Designing a minibinder against a Pseudomonas Arm DNA-binding domain-containing protein

A tryptophan offers its broad aromatic ring at the binding site of our target, an Arm DNA-binding domain-containing protein from Pseudomonas. The site also includes a histidine, a methionine, threonines and arginines.

The target sequence is: MLTERQIRALKPAEKEYTVSDGRSARGEGVLMLRVRPNGTKEFYFQRRKNGRKLKTKLGTWPTMALTEARDRCREEKEIQVEAGTFKELMAAYVAKLKQEGAASAEHVEWSFKHYVSEPFPTLVERPAVLIGPADIRDILAKMIAGGVTTMTNRVRSRLHSAFQSALQQDYNPAPIWSRKIASA

The starting binder, 94 residues long, is: MLTKEQKEEIKETFRKEVKKIRESIKEKGLSKGEGFEWLMEYLEKYFKKEISDIDLSEYNPEIDDIFFEWIKKMFDEDLSDEELVKAMEDILDQ

Structure prediction before any mutation:
């Protein structure tokens, strides 16, 4: 566990180095402090997902205090949990359509399973906030390569609606961070 | 969304094509989901050939609900060709 006194005492070295503000549980993130050779000290939130390290810069010490950095990490963790996985985002959208009485909701569910979940089983387990335009293009490209024509546009439209719906579902007390959606 | 003229065009299409549509889906052994995809692709080609202003190339919730509701009736109910045409007419007139 870091303290403000410990941060102030950290000295630059020839190469940058990092110090953690605690232990990381599996899948959880940890607050890190990076000390650059020029003496700059920067907070970032580091987590692992599917074997990848993901880093989010939070701010620079002392402009950002340690307590503020910890609060930002807590917010990051809450957003990741509340946004859920890509699979959960799609399921929530289908549930919304069923609640609204849309007759085609059953087919939307089938199409998400058939064109997204089954071909991309690792992708759908990623946090929804980490899904970007390149991921969507990969899904659509695979459909096109398989000779799908009419349904490719339909799946693109429904994925867009599903992500749009998730942004409108930010009634949770924690804020949902903006993420890039595939351009129309 | 669909105009009165477009609804009448869809009704007439189903009067002409219901037998072929049902036989094609049955012969291919398609599930309900696959049958809907086949239907949408078939109708897109049909309306393009007829130089119709009905456009099925883009997702439209109203249109998709109409055709999927009909697909459900074809799969879930033991209906004749005439009853299936009536079902489409009823769905469009809601």
């Amino acid at each position: 566990m870091l303290t403000e006194r410990q941060i102030r005492a950290l000295k630059p070295a020839e190469k940058e180095y990092t110090v953690s503000d605690g232990r990381s549980a599996r899948g959880e993130g940890v607050l890190m402090l990076r000390v650059r050779p020029n003496g700059t000290k920067e907070f970032y939130f580091q987590r692992r997902k599917n074997g990848r390290k993901l880093k989010t810069k939070l701010g620079t010490w002392p402009t950002m205090a340690l307590t503020e950095a910890r609060d930002r990490c807590r917010e990051e963790k809450e957003i990741q949990v509340e946004a859920g996985t890509f699979k959960e985002l799609m399921a929530a959208y289908v549930a919304k359509l069923k609640q609204e009485g849309a007759a085609s909701a059953e087919h939307v569910e089938w199409s998400f399973k058939h064109y997204v979940s089954e071909p991309f089983p690792t992708l759908v387990e990623r946090p929804a906030v980490l899904i970007g335009p390149a991921d969507i293009r990969d899904i659509l490209a695979k459909m096109i390569a398989g000779g799908v024509t009419t349904m490719t546009n339909r799946v693109r439209s429904r994925l867009h609606s599903a992500f749009q719906s998730a942004l409108q579902q930010d009634y949770n007390p924690a804020p949902i961070w903006s993420r890039k959606i595939a351009s129309a | 969304m669909l105009t009165k003229e477009q609804k009448e065009e869809i009704k007439e299409t189903f009067r002409k094509e219901v037998k072929k549509i049902r036989e094609s889906i049955k012969e291919k052994g398609l599930s309900k989901g696959e049958g809907f995809e086949w239907l949408m692709e078939y109708l897109e080609k049909y309306f393009k050939k007829e130089i119709s202003d009905i456009d099925l190339s883009e997702y439209n919730p109203e249109i998709d609900d109409i055709f999927f509701e009909w697909i459900k009736k074809m799969f879930d109910e033991d209906l004749s060709d005439e009853e299936l045409v009536k079902a489409m007419e009823d769905i469009l007139d809601q």

Every structure and binding outcome here is computed rather than measured. Each candidate is made from the best design so far, called the parent sequence. Edits are always in the binder, and residues numbered above 100 always belong to the target.

Candidate 1 changes Glu41 to Thr, Asp64 to Glu, Asp65 to Glu and Glu69 to Arg. Asp64 forms a salt bridge with Arg154, while Asp65 rests against Ala102 and Ala103 and hydrogen-bonds to Ser104. Both glutamates only graze the target. The candidate ranks worse, and its placement on the target is uncertain. Lengthening the aspartates may spoil their geometry despite preserving charge, but no edit is isolated.

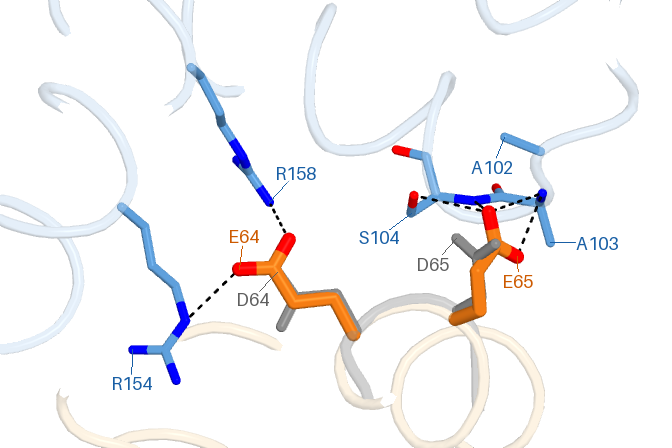
Asp65 to Glu and Asp64 to Glu near Ser104 and Arg154, with old side chains gray, new ones orange and target residues blue. These views use one predicted model apiece and draw its polar contacts as dashes; the text counts only contacts that most of the models share.

Candidate 2 changes Tyr59 to Pro, in a loop where the tyrosine leans on Arg158. Predicted affinity rises sharply, and this becomes the parent sequence. Pro59 lies against Asn153, Arg154 and Ser157, while the binder's Pro61 takes up contact with Arg158. Proline restricts the backbone, so it plausibly holds the loop in a shape that fits this target helix.

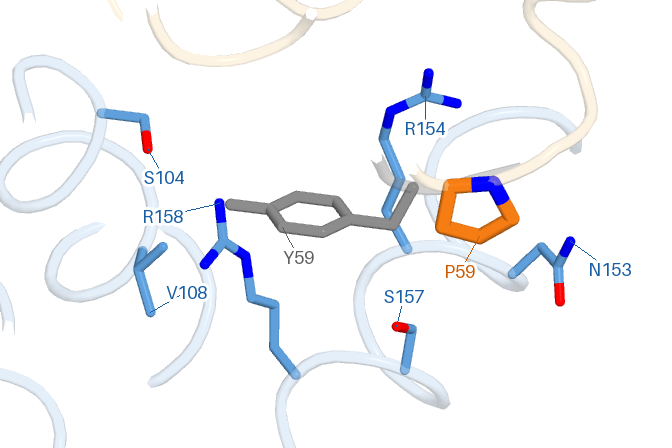
Tyr59 to Pro, with target Asn153, Arg154, Ser157 and Arg158.

Candidate 3 combines Phe36 to Tyr, Glu37 to Ala, Ser57 to Asn and Phe68 to Ala. In helix 2, Phe36 touches His107, and Glu37 touches Trp110, Met151 and Tyr115, hydrogen-bonding to the last. Ser57 makes a backbone hydrogen bond with Asn153, and Phe68, in helix 3, covers Ser104, Glu106 and His107. The candidate scores above the parent sequence and replaces it.

Tyr36 now reaches Met151 as well as His107, Ala37 keeps Trp110 and Met151, Asn57 hydrogen-bonds to Thr150, and Ala68 touches Ser104. The binder's Met40 also gains contact with Met151, and Glu41 with Val148 and the Thr149 backbone. Smaller side chains may let the helices settle closer, though the credit belongs to the whole set.

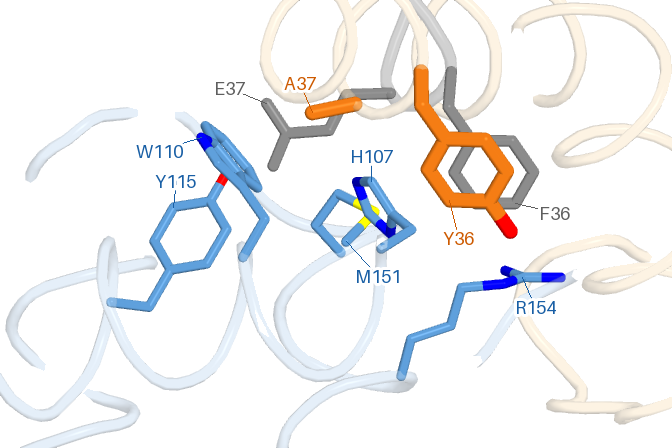
Glu37 to Ala and Phe36 to Tyr, with target His107, Trp110, Tyr115 and Met151.

Candidate 4 changes Ser31 to Val, Leu56 to Val, Pro59 to Val and Glu69 to Asp. Leu56 has a backbone hydrogen bond with Arg154, Pro59 sits against Asn153 and Ser157, and the others make only glancing contact. It ranks far lower. Val56 and Val59 preserve the contacts at their positions, but Asn57 loses its bond to Thr150, Ala37 leaves Trp110 and Glu41 leaves Val148. Losing proline's rigidity is one possible cause.

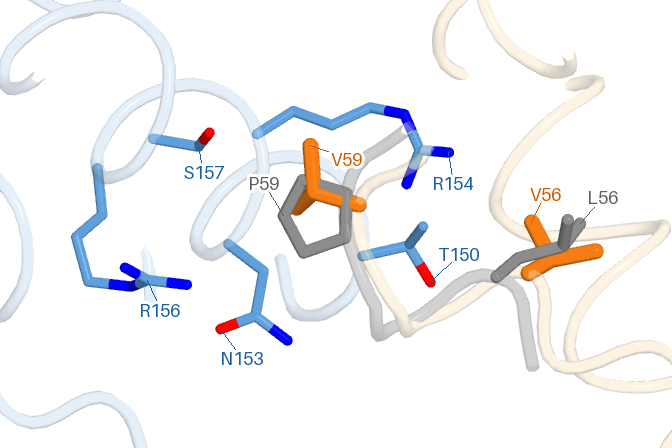
Pro59 to Val and Leu56 to Val, with target Asn153, Arg154 and Ser157.

Candidate 5 carries Tyr36 to His, Glu41 to His and Asp65 to Leu. Tyr36 spans His107 and Met151, Glu41 hydrogen-bonds to the backbone from Thr149 to Met151 and to both threonine side chains, and Asp65 bonds to Ala103 and Ser104. Predicted affinity falls steeply, with no reliable binding arrangement. Carboxylates accept hydrogen bonds well from backbone amides and hydroxyls, a role histidine probably fills poorly and a leucine side chain cannot fill.

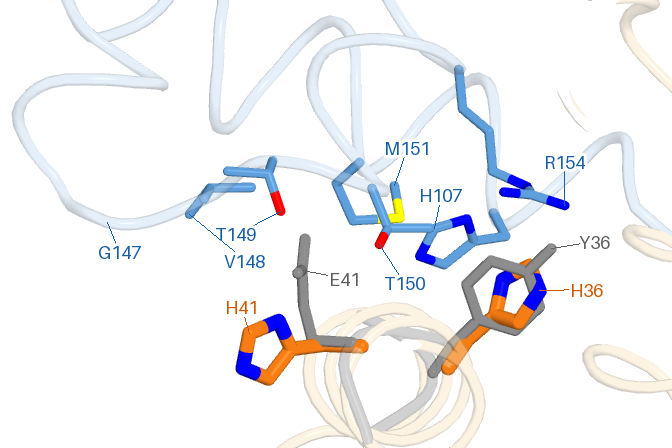
Glu41 to His and Tyr36 to His, laid onto the earlier design's pose, with target His107, Thr149, Thr150 and Met151.

Candidate 6 changes Pro61 to Glu in helix 3, where the proline now just brushes Arg158. It ranks about the same and is not kept. Glu61 forms a salt bridge with Arg158, while Glu41 loses contact with Val148. The new charge pair may only repay the cost of shedding water.

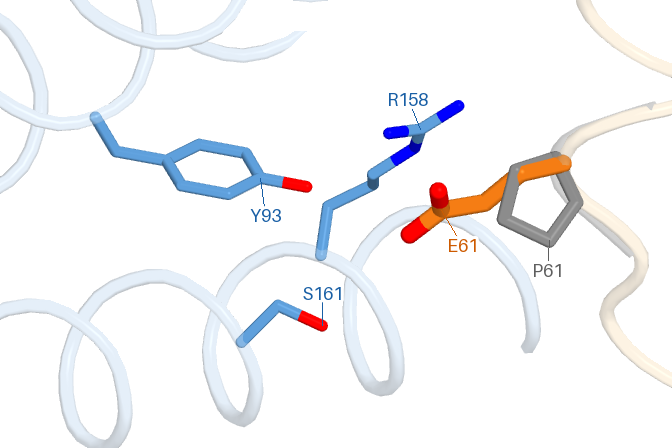
Pro61 to Glu, with target Arg158 and Ser161.

Candidate 7 changes Tyr36 to Trp, Ala37 to Met, Ile63 to Met and Asp65 to His. Tyr36 and Ala37 lie against the patch of His107, Trp110 and Met151, Ile63 skims Arg154, and Asp65 bonds to Ala103 and Ser104. It scores far below the parent sequence and cannot be placed with confidence. Crowding by larger side chains, loss of the aspartate's bonds, or both could be responsible.

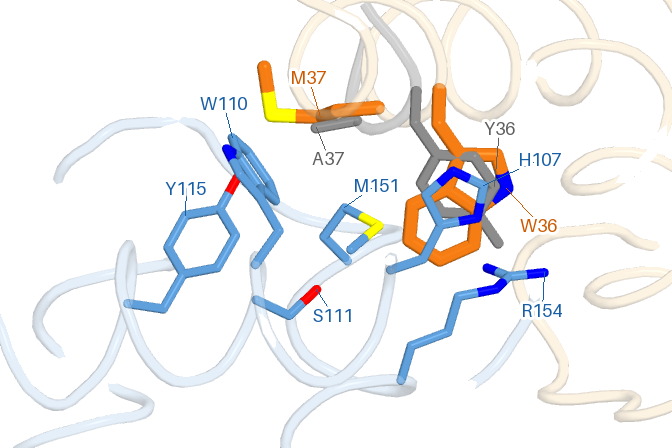
Ala37 to Met and Tyr36 to Trp, with target His107, Trp110 and Met151.

Candidate 8 combines Glu34 to Asp, Glu41 to Ala, Asn57 to Leu and Asp65 to Val. Glu34 rests on Trp110, Glu41 and Asn57 hydrogen-bond around Thr150, and Asp65 does so around Ser104. Predicted affinity is much lower. Leu57 contacts Thr149 and Thr150 and makes a backbone bond with Asn153, but the other new residues hardly reach the target. Nonpolar contact apparently does not make up for the lost hydrogen bonds.

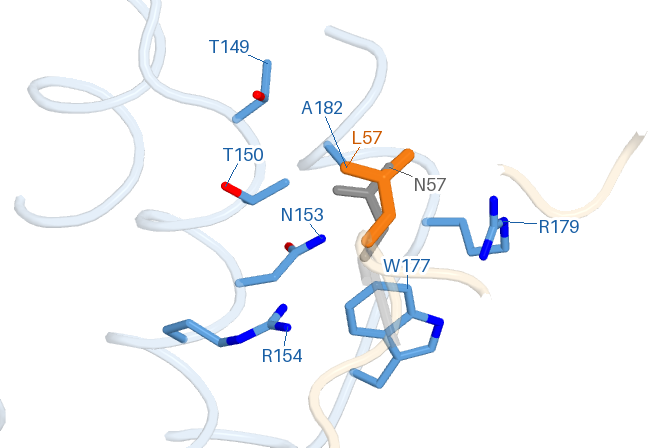
Asn57 to Leu, with the old binder laid onto the new pose, near target Thr149, Thr150 and Asn153.

Candidate 9 changes Ser24 to Thr in helix 1, where the serine has no lasting target contact. The ranking is essentially unchanged, and the parent sequence stays. Threonine finds no partner either, which probably explains the result.

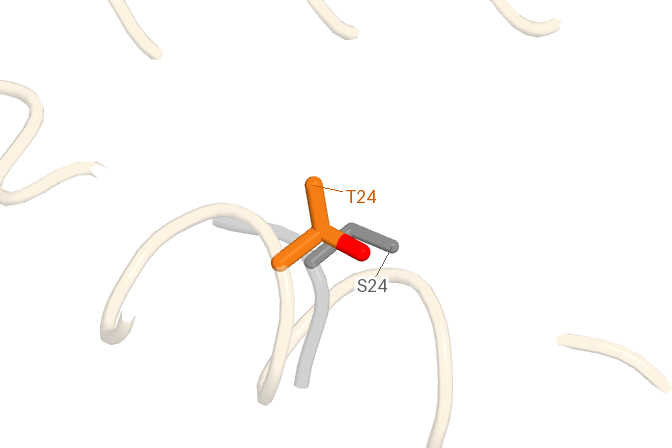
Ser24 to Thr, with no target residue close enough to draw.

Candidate 10 carries Glu34 to Arg, Met40 to His, Glu41 to Asp and Asp65 to Asn. Glu34 touches Trp110, Met40 lies against Met151 and Arg154, and Glu41 and Asp65 make the hydrogen bonds already described. It ranks far worse, and no dependable complex emerges. Even conservative edits may matter here, since Asp shortens the reach at position 41 and Asn removes the charge at 65, but the other edits could also be to blame.

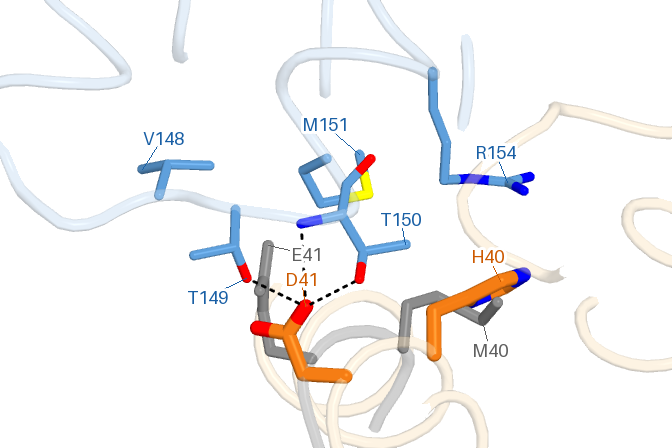
Glu41 to Asp and Met40 to His, with target Thr149, Thr150, Met151 and Arg154.

Candidate 11 changes Gly33 to Tyr, Pro61 to Glu and Lys72 to Asn. Gly33, in helix 2, scarcely meets His107 and Trp110, Pro61 brushes Arg158, and Lys72, in helix 3, has no stable partner on the target. Predicted affinity rises, making this the parent sequence.

Tyr33 lies against Glu106, His107 and Trp110 and hydrogen-bonds to Glu106. Asn72 bonds to His107 and the Ala103 backbone, and Glu61 again pairs with Arg158. Some packing by Tyr36, Ala37 and Asp65 is lost. Because Pro61 to Glu alone was neutral, the gain likely comes from Tyr33, Asn72 or both.

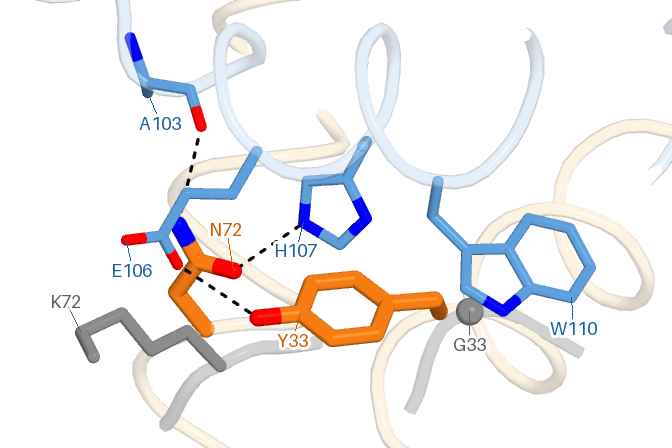
Gly33 to Tyr and Lys72 to Asn, with target Ala103, Glu106, His107 and Trp110.

Candidate 12 changes Ile51 to Gly, at a loop position without persistent target contact. It scores level with the parent sequence and is set aside. Glycine also makes no steady contact, suggesting that this side chain matters little to the interface.

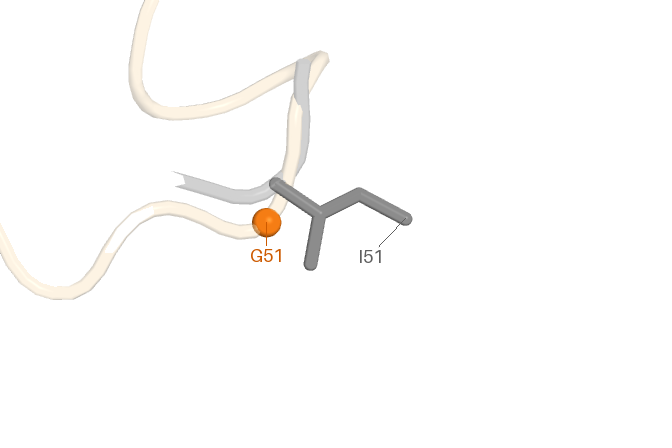
Ile51 to Gly, with no target residue within drawing range.

Candidate 13 changes Lys16 to Glu in helix 1, where the lysine does not engage the target. Predicted affinity holds steady, and the edit is not kept. Glu16 is equally uninvolved. Asn57 loses its bond to Thr150, which suggests that this bond is dispensable.

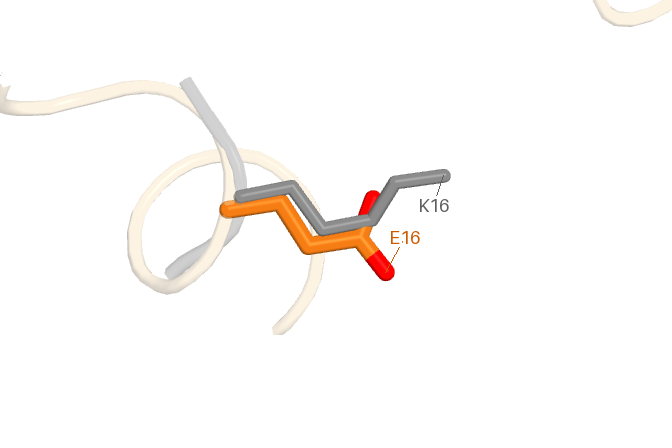
Lys16 to Glu, with no target residue near enough to show.

Candidate 14 combines Thr13 to Val, Glu44 to Gly and Lys49 to Glu. Only Glu44, in helix 2, touches the target, at Thr150. The candidate ranks about equally, so the parent sequence stands. Gly44 keeps little of that contact and the loop loses some of its own, while Ala37, Met40 and Glu41 gain packing. These shifts may cancel.

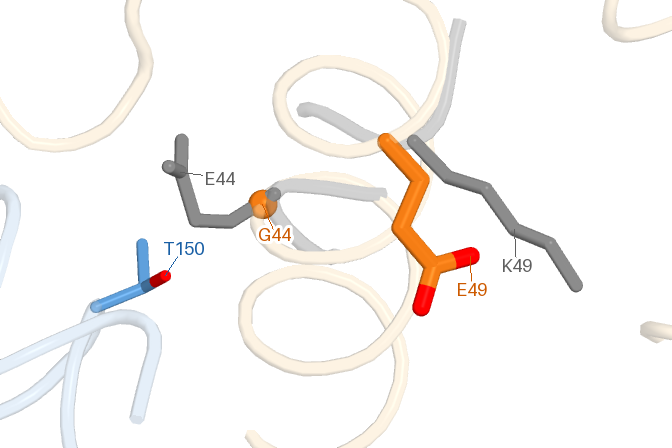
Glu44 to Gly and Lys49 to Glu, with the old binder laid onto the new pose and target Thr150 drawn.

Candidate 15 changes Glu50 to Arg, at a helix 2 position with no regular target contact. Predicted affinity is about the same, and the edit is not carried forward. Arg50 finds no target partner, and the bond from Asn57 to Thr150 again disappears at no apparent cost.

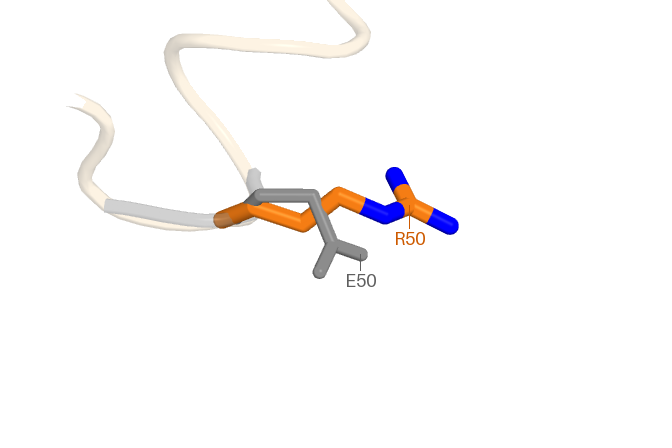
Glu50 to Arg, with no target residue close enough to draw.

The best design overall is candidate 11, which also inherits the edits of candidates 2 and 3. It ranks far better than the start, and its interface is predicted with confidence.

Its sequence is: MLTKEQKEEIKETFRKEVKKIRESIKEKGLSKYEGYAWLMEYLEKYFKKEISDIDLNEPNEEIDDIFAEWINKMFDEDLSDEELVKAMEDILDQ

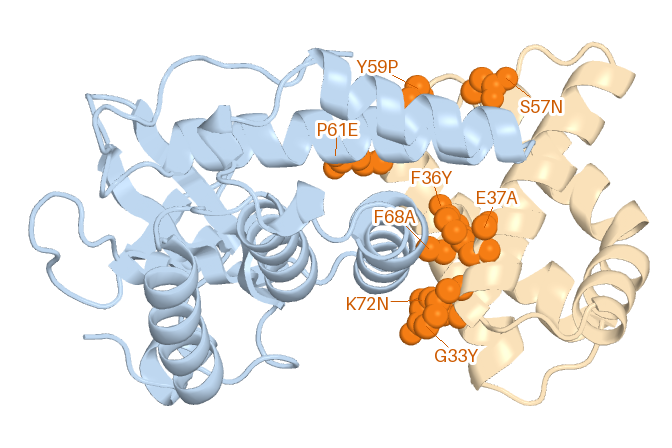
The final complex, with the target pale blue, the binder pale orange and side chains that differ from the start as orange spheres.

The predictions favor a binder with well-placed carboxylates: Glu41 against the backbone and hydroxyls around Thr149 and Thr150, Asp65 against Ser104, and Asp64 paired with Arg154 and Arg158. Every candidate that replaces one of these ranks lower, although none is edited alone. In the loop, they favor proline at 59, the only edit that brings a gain by itself.

Against the target's His107, Trp110 and Met151, the favored combination is aromatic Tyr33 and Tyr36, small Ala37 and nonpolar Met40, with small Ala68 and hydrogen-bonding Asn72 near Ala103. The grouped edits argue against added bulk at 36 and 37, and against resizing or neutralizing the acids at 41 and 65. A salt bridge from position 61 alone, or edits away from the interface, do little for predicted affinity.